# A nanobody against a PqqD family protein

The target is a PqqD family protein: MRIKEGFTLLNVCGESIVVAEGETNIDFNNILSLSESACFLWENIKDKDFTVDTLASLLTNEYEVTYEVAKNDAQVFINHLQDMKIII

The starting nanobody, numbered sequentially along its chain: EVQLQASGGGLVQPGGSLRLSCAASGIIVSDNLMSWYRQAPGKQREVVATILKSGATYYQDSVEGRFTISRDMAKNTVYLQMNSLKPEDTAVYFCNAQVTDYLIAIYWGQGTQVTVSS

Here is the predicted structure of the unmutated complex.
């Protein structure tokens, strides 16, 4: 899996959001609000291919969570990215 | 359990107005990113308006100046005021919430039909 080109992470008044880039400006047609942990995942995968296990390993290395919990949470995150058409 | 209940759709003539309501339970509307989406027949679902936790608002270009997203903290409700309606605004409209307590959780309301026809 891979994040599509043209999506960028912005901080707006303390809120982290992912938006698509338009022709001349930021395109707010698909806005995804990210938590701190989701921002950590985003920054580590935005330029490369990844799997559910890639995300699970990132979470277990950074947070005090079991691999089973991390894998379940990573799958939910991926499902949301798919629903928003952000990944290929 | 998070629930979003959208209402206020209907049939209206071109140039008319409607106000959509999205009553939320299980979340507080000011603590989460709230959006209105729409889906016209044969088209992909698209975002129409978004209100951030801060209260900042963003609109699709085709509706800016005609539509206004707002929220009422006392009723825990998000509104979409739609003015100067056009036939191209005909769609099913959906309320959406993005909850960021851990990674993310996305919730959808049931759609409400808006039809703009002479």
């Amino acid at each position: 899996m891979r994040i599509k080109e043209g999506f960028t992470l912005l901080n707006v008044c303390g809120e982290s959001i992912v938006v698509a880039e338009g022709e001349t400006n930021i395109d707010f047609n698909n806005i995804l609000s990210l938590s701190e942990s989701a921002c950590f995942l985003w920054e580590n995968i935005k330029d490369k291919d990844f799997t559910v296990d890639t995300l699970a390993s990132l979470l277990t290395n950074e947070y005090e969570v079991t691999y089973e919990v991390a894998k379940n949470d990573a799958q939910v995150f991926i499902n949301h990215l798919q629903d928003m058409k952000i990944i290929i | 359990e998070v629930q979003l209940q959208a209402s206020g759709g209907g049939l209206v003539q071109p140039g008319g107005s409607l106000r959509l309501s999205c009553a939320a339970s299980g979340i507080i509307v000011s603590d989460n990113l709230m959006s209105w989406y729409r889906q016209a027949p044969g088209k992909q679902r698209e975002v129409v308006a978004t209100i951030l936790k801060s209260g900042a608002t963003y609109y699709q270009d085709s509706v800016e100046g005609r539509f206004t997203i707002s929220r009422d903290m006392a009723k825990n409700t998000v509104y979409l005021q739609m003015n100067s309606l056009k036939p191209e605004d005909t769609a099913v409209y959906f309320c959406n919430a993005q909850v960021t307590d851990y990674l993310i959780a996305i919730y959808w309301g049931q759609g409400t039909q808006v039809t703009v026809s002479s």

All structures and binding effects described here are computed, and none has been measured.

## CDR3 and the target's helices

The first variant combines Y102F and I106V in the nanobody's CDR3, and its predicted affinity is higher. Tyr102 hydrogen-bonds to target Asp73. Phe102 gives up that bond but lies against target Ser37, Leu59, Tyr63, Val65 and Asp73, a partly hydrophobic patch that plausibly suits a ring without a hydroxyl. Val106 keeps the contact Ile106 has with target His80 but not that with Met84. Neither substitution can be credited alone, and together they become the template for further changes.

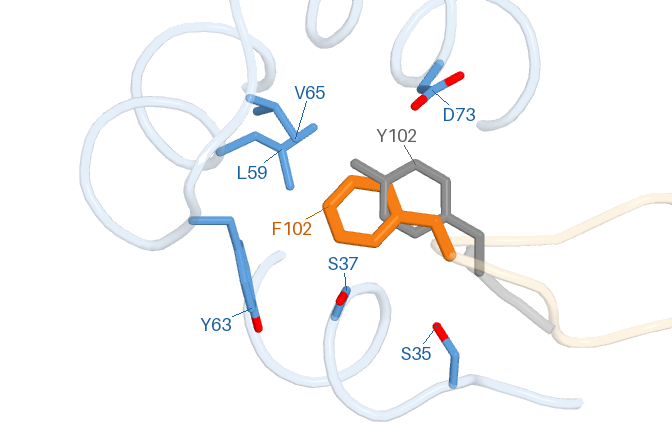
Y102F beside target Ser37, Leu59, Tyr63, Val65 and Asp73, with the old side chain gray, the new one orange and target residues blue. Throughout, dashed lines are the polar contacts of just the one model drawn; the text goes by what most predictions agree on, which may be fewer bonds.

Making T50R, Y58I and V106L together brings a large predicted loss. In the template, Thr50 and Tyr58 of CDR2 rest on target Ile31, Tyr58 also meets Phe28, and Val106 touches His80. The variant has no reliably modelled binding geometry. A long, charged arginine may fit poorly against Ile31, but any of the substitutions could be responsible.

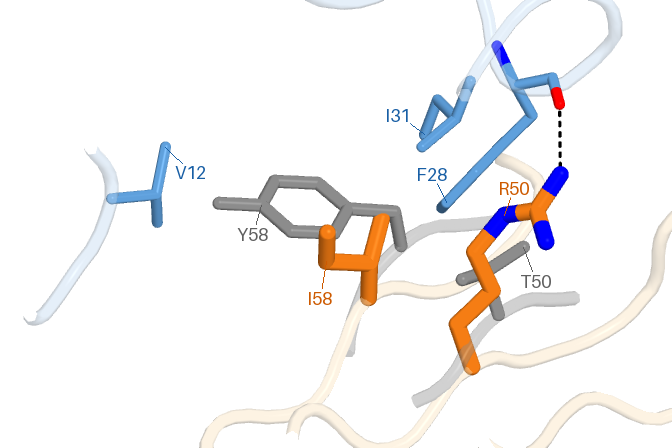
Y58I and T50R with target Val12, Phe28 and Ile31.

The CDR3 combination T100N, I104T and A105L is predicted to be advantageous. Thr100 lies along target Ser33 to Ser35, whereas Asn100 hydrogen-bonds to Ser33 and the Ser35 backbone. Thr104 trades the nonpolar contacts of Ile104 with target Phe77 and His80 for hydrogen bonds to the backbone of Ser33 and Ser35. Leu105 grazes target Val76 and His80, where alanine has no steady contact.

In the nanobody framework, Tyr37 gains a hydrogen bond to the target's Ile31 backbone and Arg45 a salt bridge with Asp83, although Tyr58 loses its contacts. All three substitutions are carried forward.

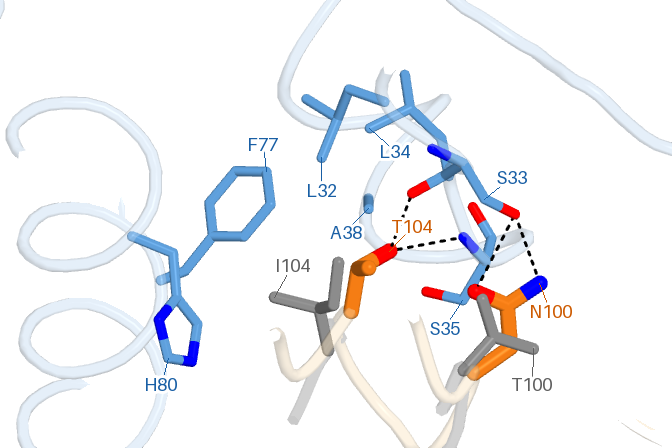
I104T and T100N with target Leu32 to Ser35, Ala38, Phe77 and His80.

## Position 50 and the middle of CDR3

T50A alone gives a predicted gain. Both threonine and alanine contact target Ile31, so the methyl group may supply what this nonpolar neighbor needs without a hydroxyl to accommodate. Nanobody Leu52 also gains contact with target Ile17, and Phe102 with Asp73, suggesting a slightly closer fit. Ala50 joins the template.

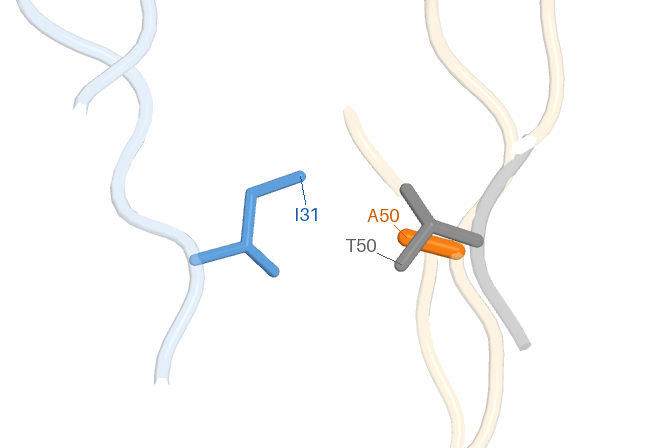
T50A next to target Ile31.

With K53E and L103H, predicted affinity is much lower, and no dependable complex emerges. The template's Lys53 lies against target Glu15 and bonds to it through its backbone, so a glutamate would bring like charges together. Leu103 occupies a largely hydrophobic pocket formed by target Ser37, Ala38, Leu41, Leu59, Asp73 and Phe77, probably a poor home for a polar histidine. Either change could explain the result.

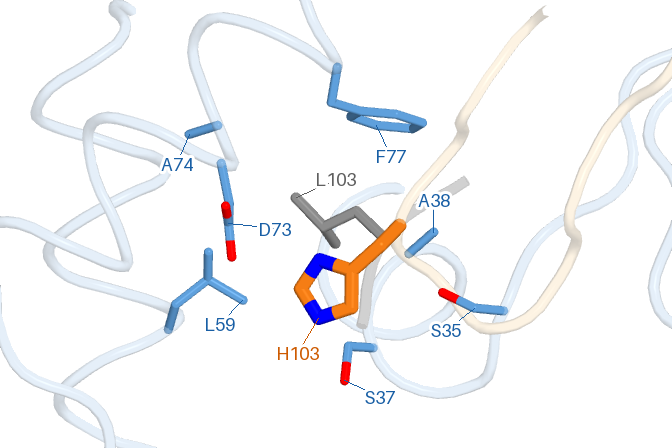
L103H, laid onto the template's pose, among target residues including Ala38, Leu59, Asp73 and Phe77.

The pair N100H and L103I is predicted to be severely damaging. His100 still hydrogen-bonds to target Ser33 but lacks the asparagine's bond to the Ser35 backbone. Ile103 retains target Ala38, Asp73 and Phe77 while losing Ser37, Leu41 and Leu59. Isoleucine branches closer to the backbone than leucine and may fill the pocket less well, though the histidine's share of the loss is unknown.

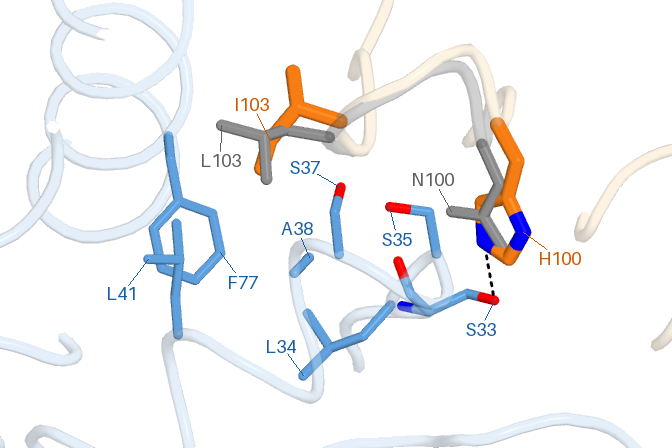
L103I and N100H with target Ser33 to Ser35, Ser37, Ala38, Leu41 and Phe77.

T104I restores the starting residue, and predicted affinity falls. Ile104 makes nonpolar contacts with target Leu32, Leu34 and Phe77 but lacks the threonine's hydrogen bonds to the Ser33 and Ser35 backbone. Nanobody Asn100 also loses its bond to Ser35. This single substitution suggests that satisfying the target's backbone matters more here than adding hydrophobic surface.

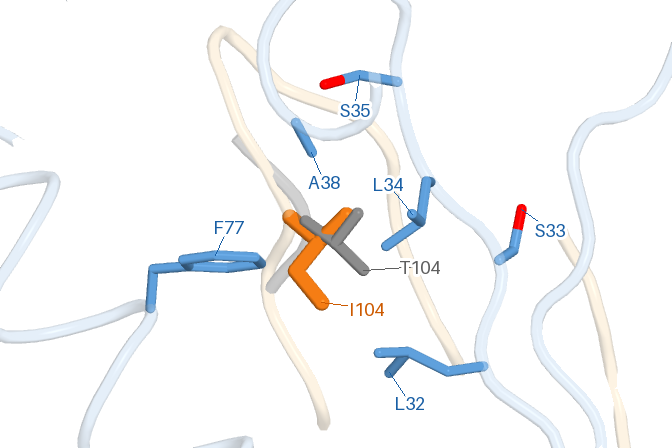
T104I with target Leu32 to Ser35, Ala38 and Phe77.

A variant carrying D101L, L103Y and T104S shows a large predicted loss and cannot be placed on the target with confidence. The template's Asp101 only brushes target Ser35. Tyrosine may be too bulky for the pocket that holds Leu103, and serine keeps the hydroxyl of Thr104, which by now also touches target Phe77, but drops its methyl group. These effects cannot be separated.

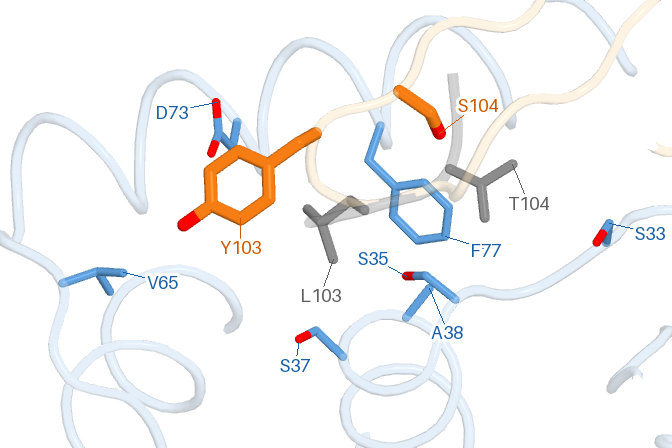
L103Y and T104S, laid onto the template's pose, with target Ser33, Ser35, Ala38, Asp73 and Phe77.

L105G is predicted to be highly damaging. Leu105 makes only glancing contact with target Val76 and His80, and Gly105 still grazes His80, so the direct contacts do not explain a loss this large. Glycine may loosen the loop, which would fit changes farther away: nanobody Arg45 loses its salt bridge with target Asp83, and Phe102 its contact with Asp73.

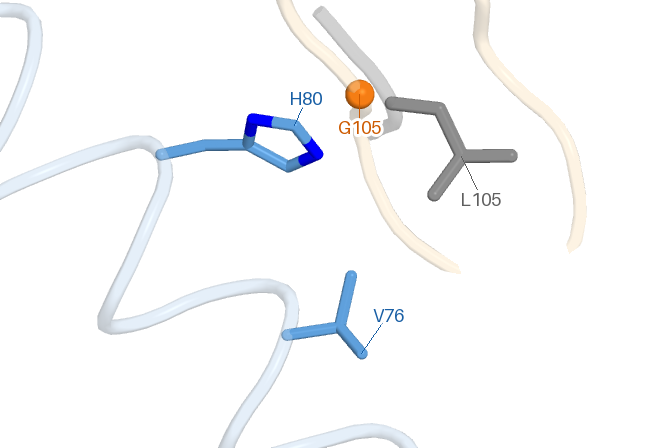
L105G near target Val76 and His80.

## CDR2 and the target's strands

Predicted affinity is lower for the combination of L52M, Y58I and Q98T. Met52 keeps the leucine's contacts with target Val12 and Glu15 but misses Ile17. Ile58 reaches target Phe28, where the template's tyrosine has no steady partner. In CDR3, Thr98 stays against target Leu32 but lacks the hydrogen bonds of Gln98 to the Ile31 and Ser33 backbone. The shorter side chain probably cannot span the gap, although that is only one possible cause of the loss.

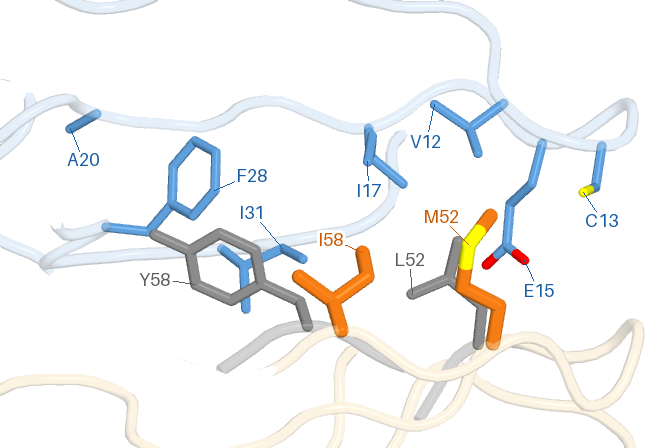
L52M and Y58I with target Val12, Glu15, Ile17, Phe28 and Ile31.

Together, K53E, Y58R and F102N produce a steep predicted loss, with no trustworthy model of the complex. Glu53 would again sit by target Glu15, and Arg58 would bring charge near a nonpolar surface. Asn102 would remove the ring that covers target Leu59, Tyr63 and Val65. Each is a plausible liability, and the template stays as it is.

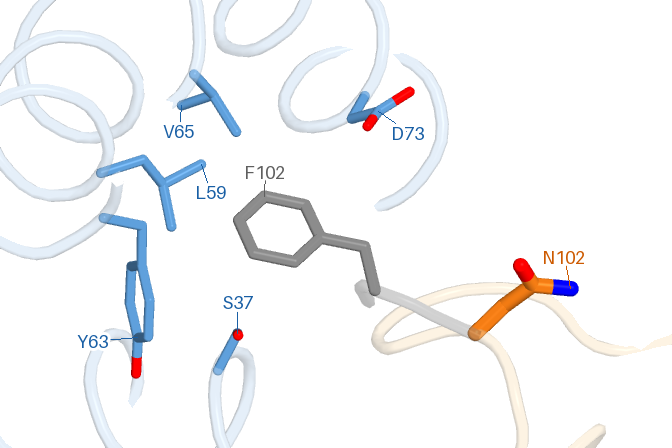
F102N, laid onto the template's pose, with target Ser37, Leu59, Tyr63, Val65 and Asp73.

The single substitution Y58F is predicted to be advantageous. Tyr58 has no persistent contact in the template, whereas Phe58 settles against target Ile17. Removing the hydroxyl probably lets the ring sit more comfortably on this hydrophobic strand residue. Phe58 is carried forward.

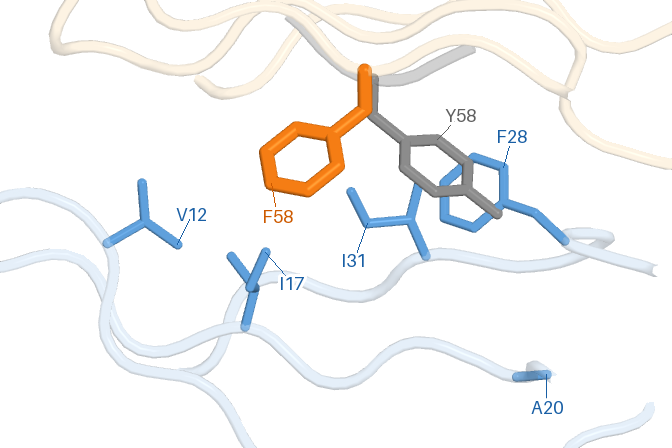
Y58F with target Val12, Ile17, Ala20, Phe28 and Ile31.

## The flanks of CDR3 and the tip of CDR2

V106Y leads to a much lower predicted affinity. In the current template, Val106 touches target His80 and Met84 and hydrogen-bonds to His80 through its backbone. Tyr106 keeps both neighbors and adds target Leu32, but the backbone bond disappears. Nanobody Thr104 also loses target Phe77, and Phe102 loses Asp73. The large ring seems to win its extra contact by nudging the loop out of place.

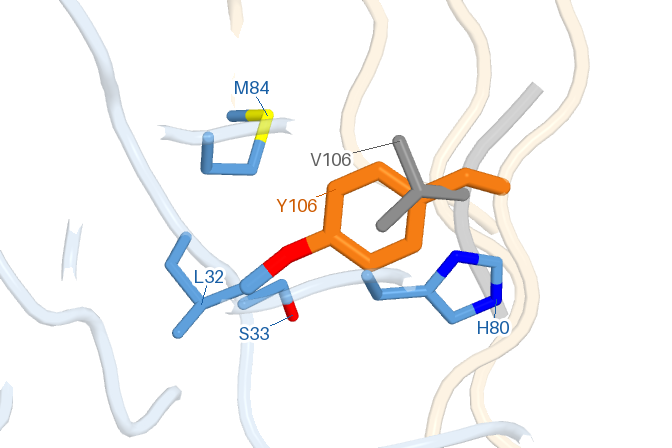
V106Y with target Leu32, Ser33, His80 and Met84.

The set F58L, F102G and V106N is predicted to be very damaging, and its position on the target is uncertain. It replaces the ring on target Ile17, strips away the side chain covering Leu59, Tyr63 and Val65, and puts a polar amide beside Met84. Lost hydrophobic burial is a reasonable explanation, but no one position can be blamed.

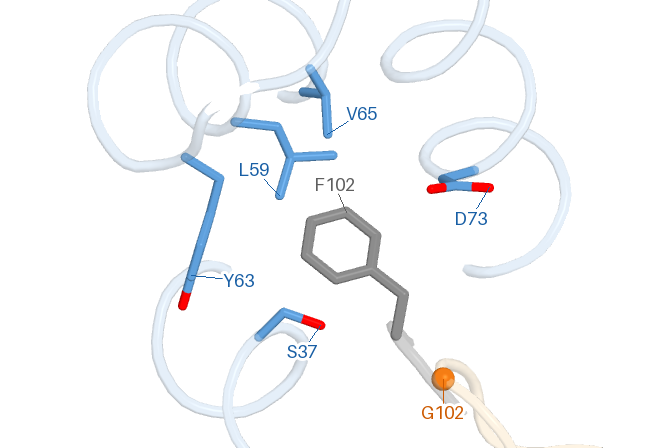
F102G with target Ser37, Leu59, Tyr63, Val65 and Asp73.

Pairing F102R with V106T also gives a large predicted loss. Arg102 forms a salt bridge with target Asp73 but abandons the phenylalanine's contacts with Leu59, Tyr63 and Val65, and neighboring Leu103 loses target Leu41 and Leu59. Thr106 only skims target His80, Asp83 and Met84, without the valine's backbone bond. The new charge pair apparently cannot offset the combined loss of packing and hydrogen bonds.

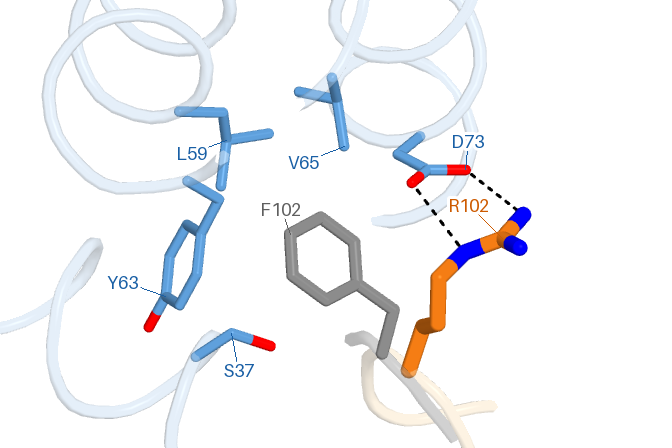
F102R with target Ser37, Leu59, Tyr63, Val65 and Asp73.

S54R in CDR2 is predicted to be tolerated, with essentially no change in affinity. Arg54 keeps the serine's contact with target Cys13 and adds hydrogen bonds to the Cys13 backbone and, through its own backbone, to Glu15. Meanwhile, nanobody Asp61 comes close to the like-charged target Asp27, which may cancel any benefit. The template retains Ser54.

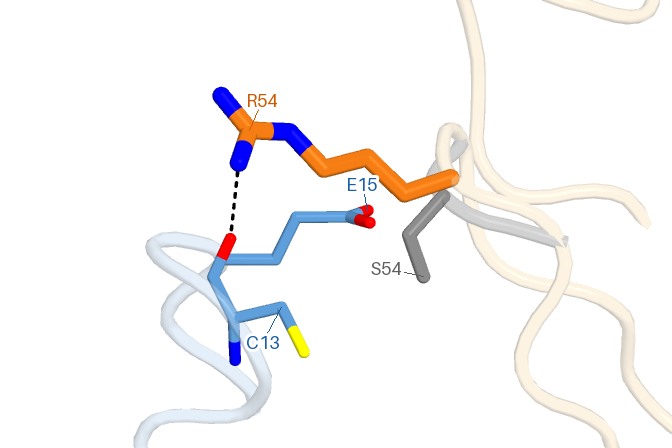
S54R with target Cys13 and Glu15.

## The interface as a whole

The best design carries T50A, Y58F, T100N, Y102F, I104T, A105L and I106V. Its predicted affinity is much higher than that of the starting nanobody, and its interface is modelled with confidence.

Its sequence is: EVQLQASGGGLVQPGGSLRLSCAASGIIVSDNLMSWYRQAPGKQREVVAAILKSGATFYQDSVEGRFTISRDMAKNTVYLQMNSLKPEDTAVYFCNAQVNDFLTLVYWGQGTQVTVSS

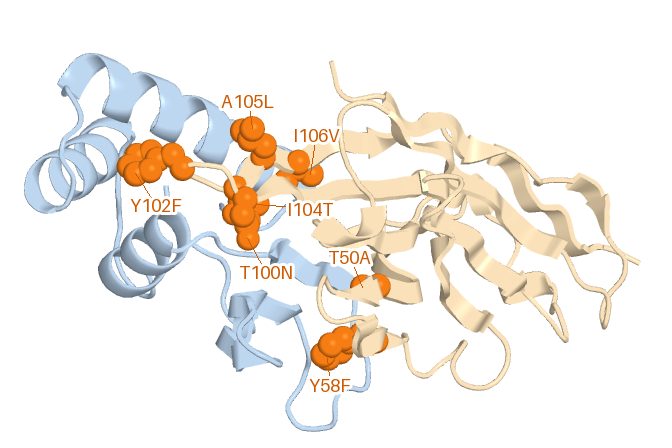
The final complex, with the target pale blue, the nanobody pale orange and side chains that differ from the start as orange spheres.

The predictions favor a CDR3 that pairs hydrophobic anchors with backbone recognition. Phe102 covers target Leu59, Tyr63 and Val65, and Leu103 fills the pocket by Ala38, Leu41 and Phe77. Polar Gln98, Asn100 and Thr104 bond to the target backbone between Ile31 and Ser35. Leucine is preferred to glycine at 105, and compact valine to tyrosine at 106, beside target His80 and Met84.

On the target's strands, the predictions favor nonpolar side chains: small Ala50 against Ile31, Leu52 by Val12 and Ile17, and Phe58 on Ile17. Framework Tyr37 and Val47 hold the target's stretch from Phe28 to Ile31, and Arg45 pairs with Asp83. Position 54 accepts either serine or arginine.

The clearest changes to avoid are isoleucine at 104, glycine at 105 and a bulky ring at 106. Replacing Phe102, Leu103 or Gln98, or introducing Arg50 or Glu53, also accompanies predicted losses, though only in combination with other substitutions.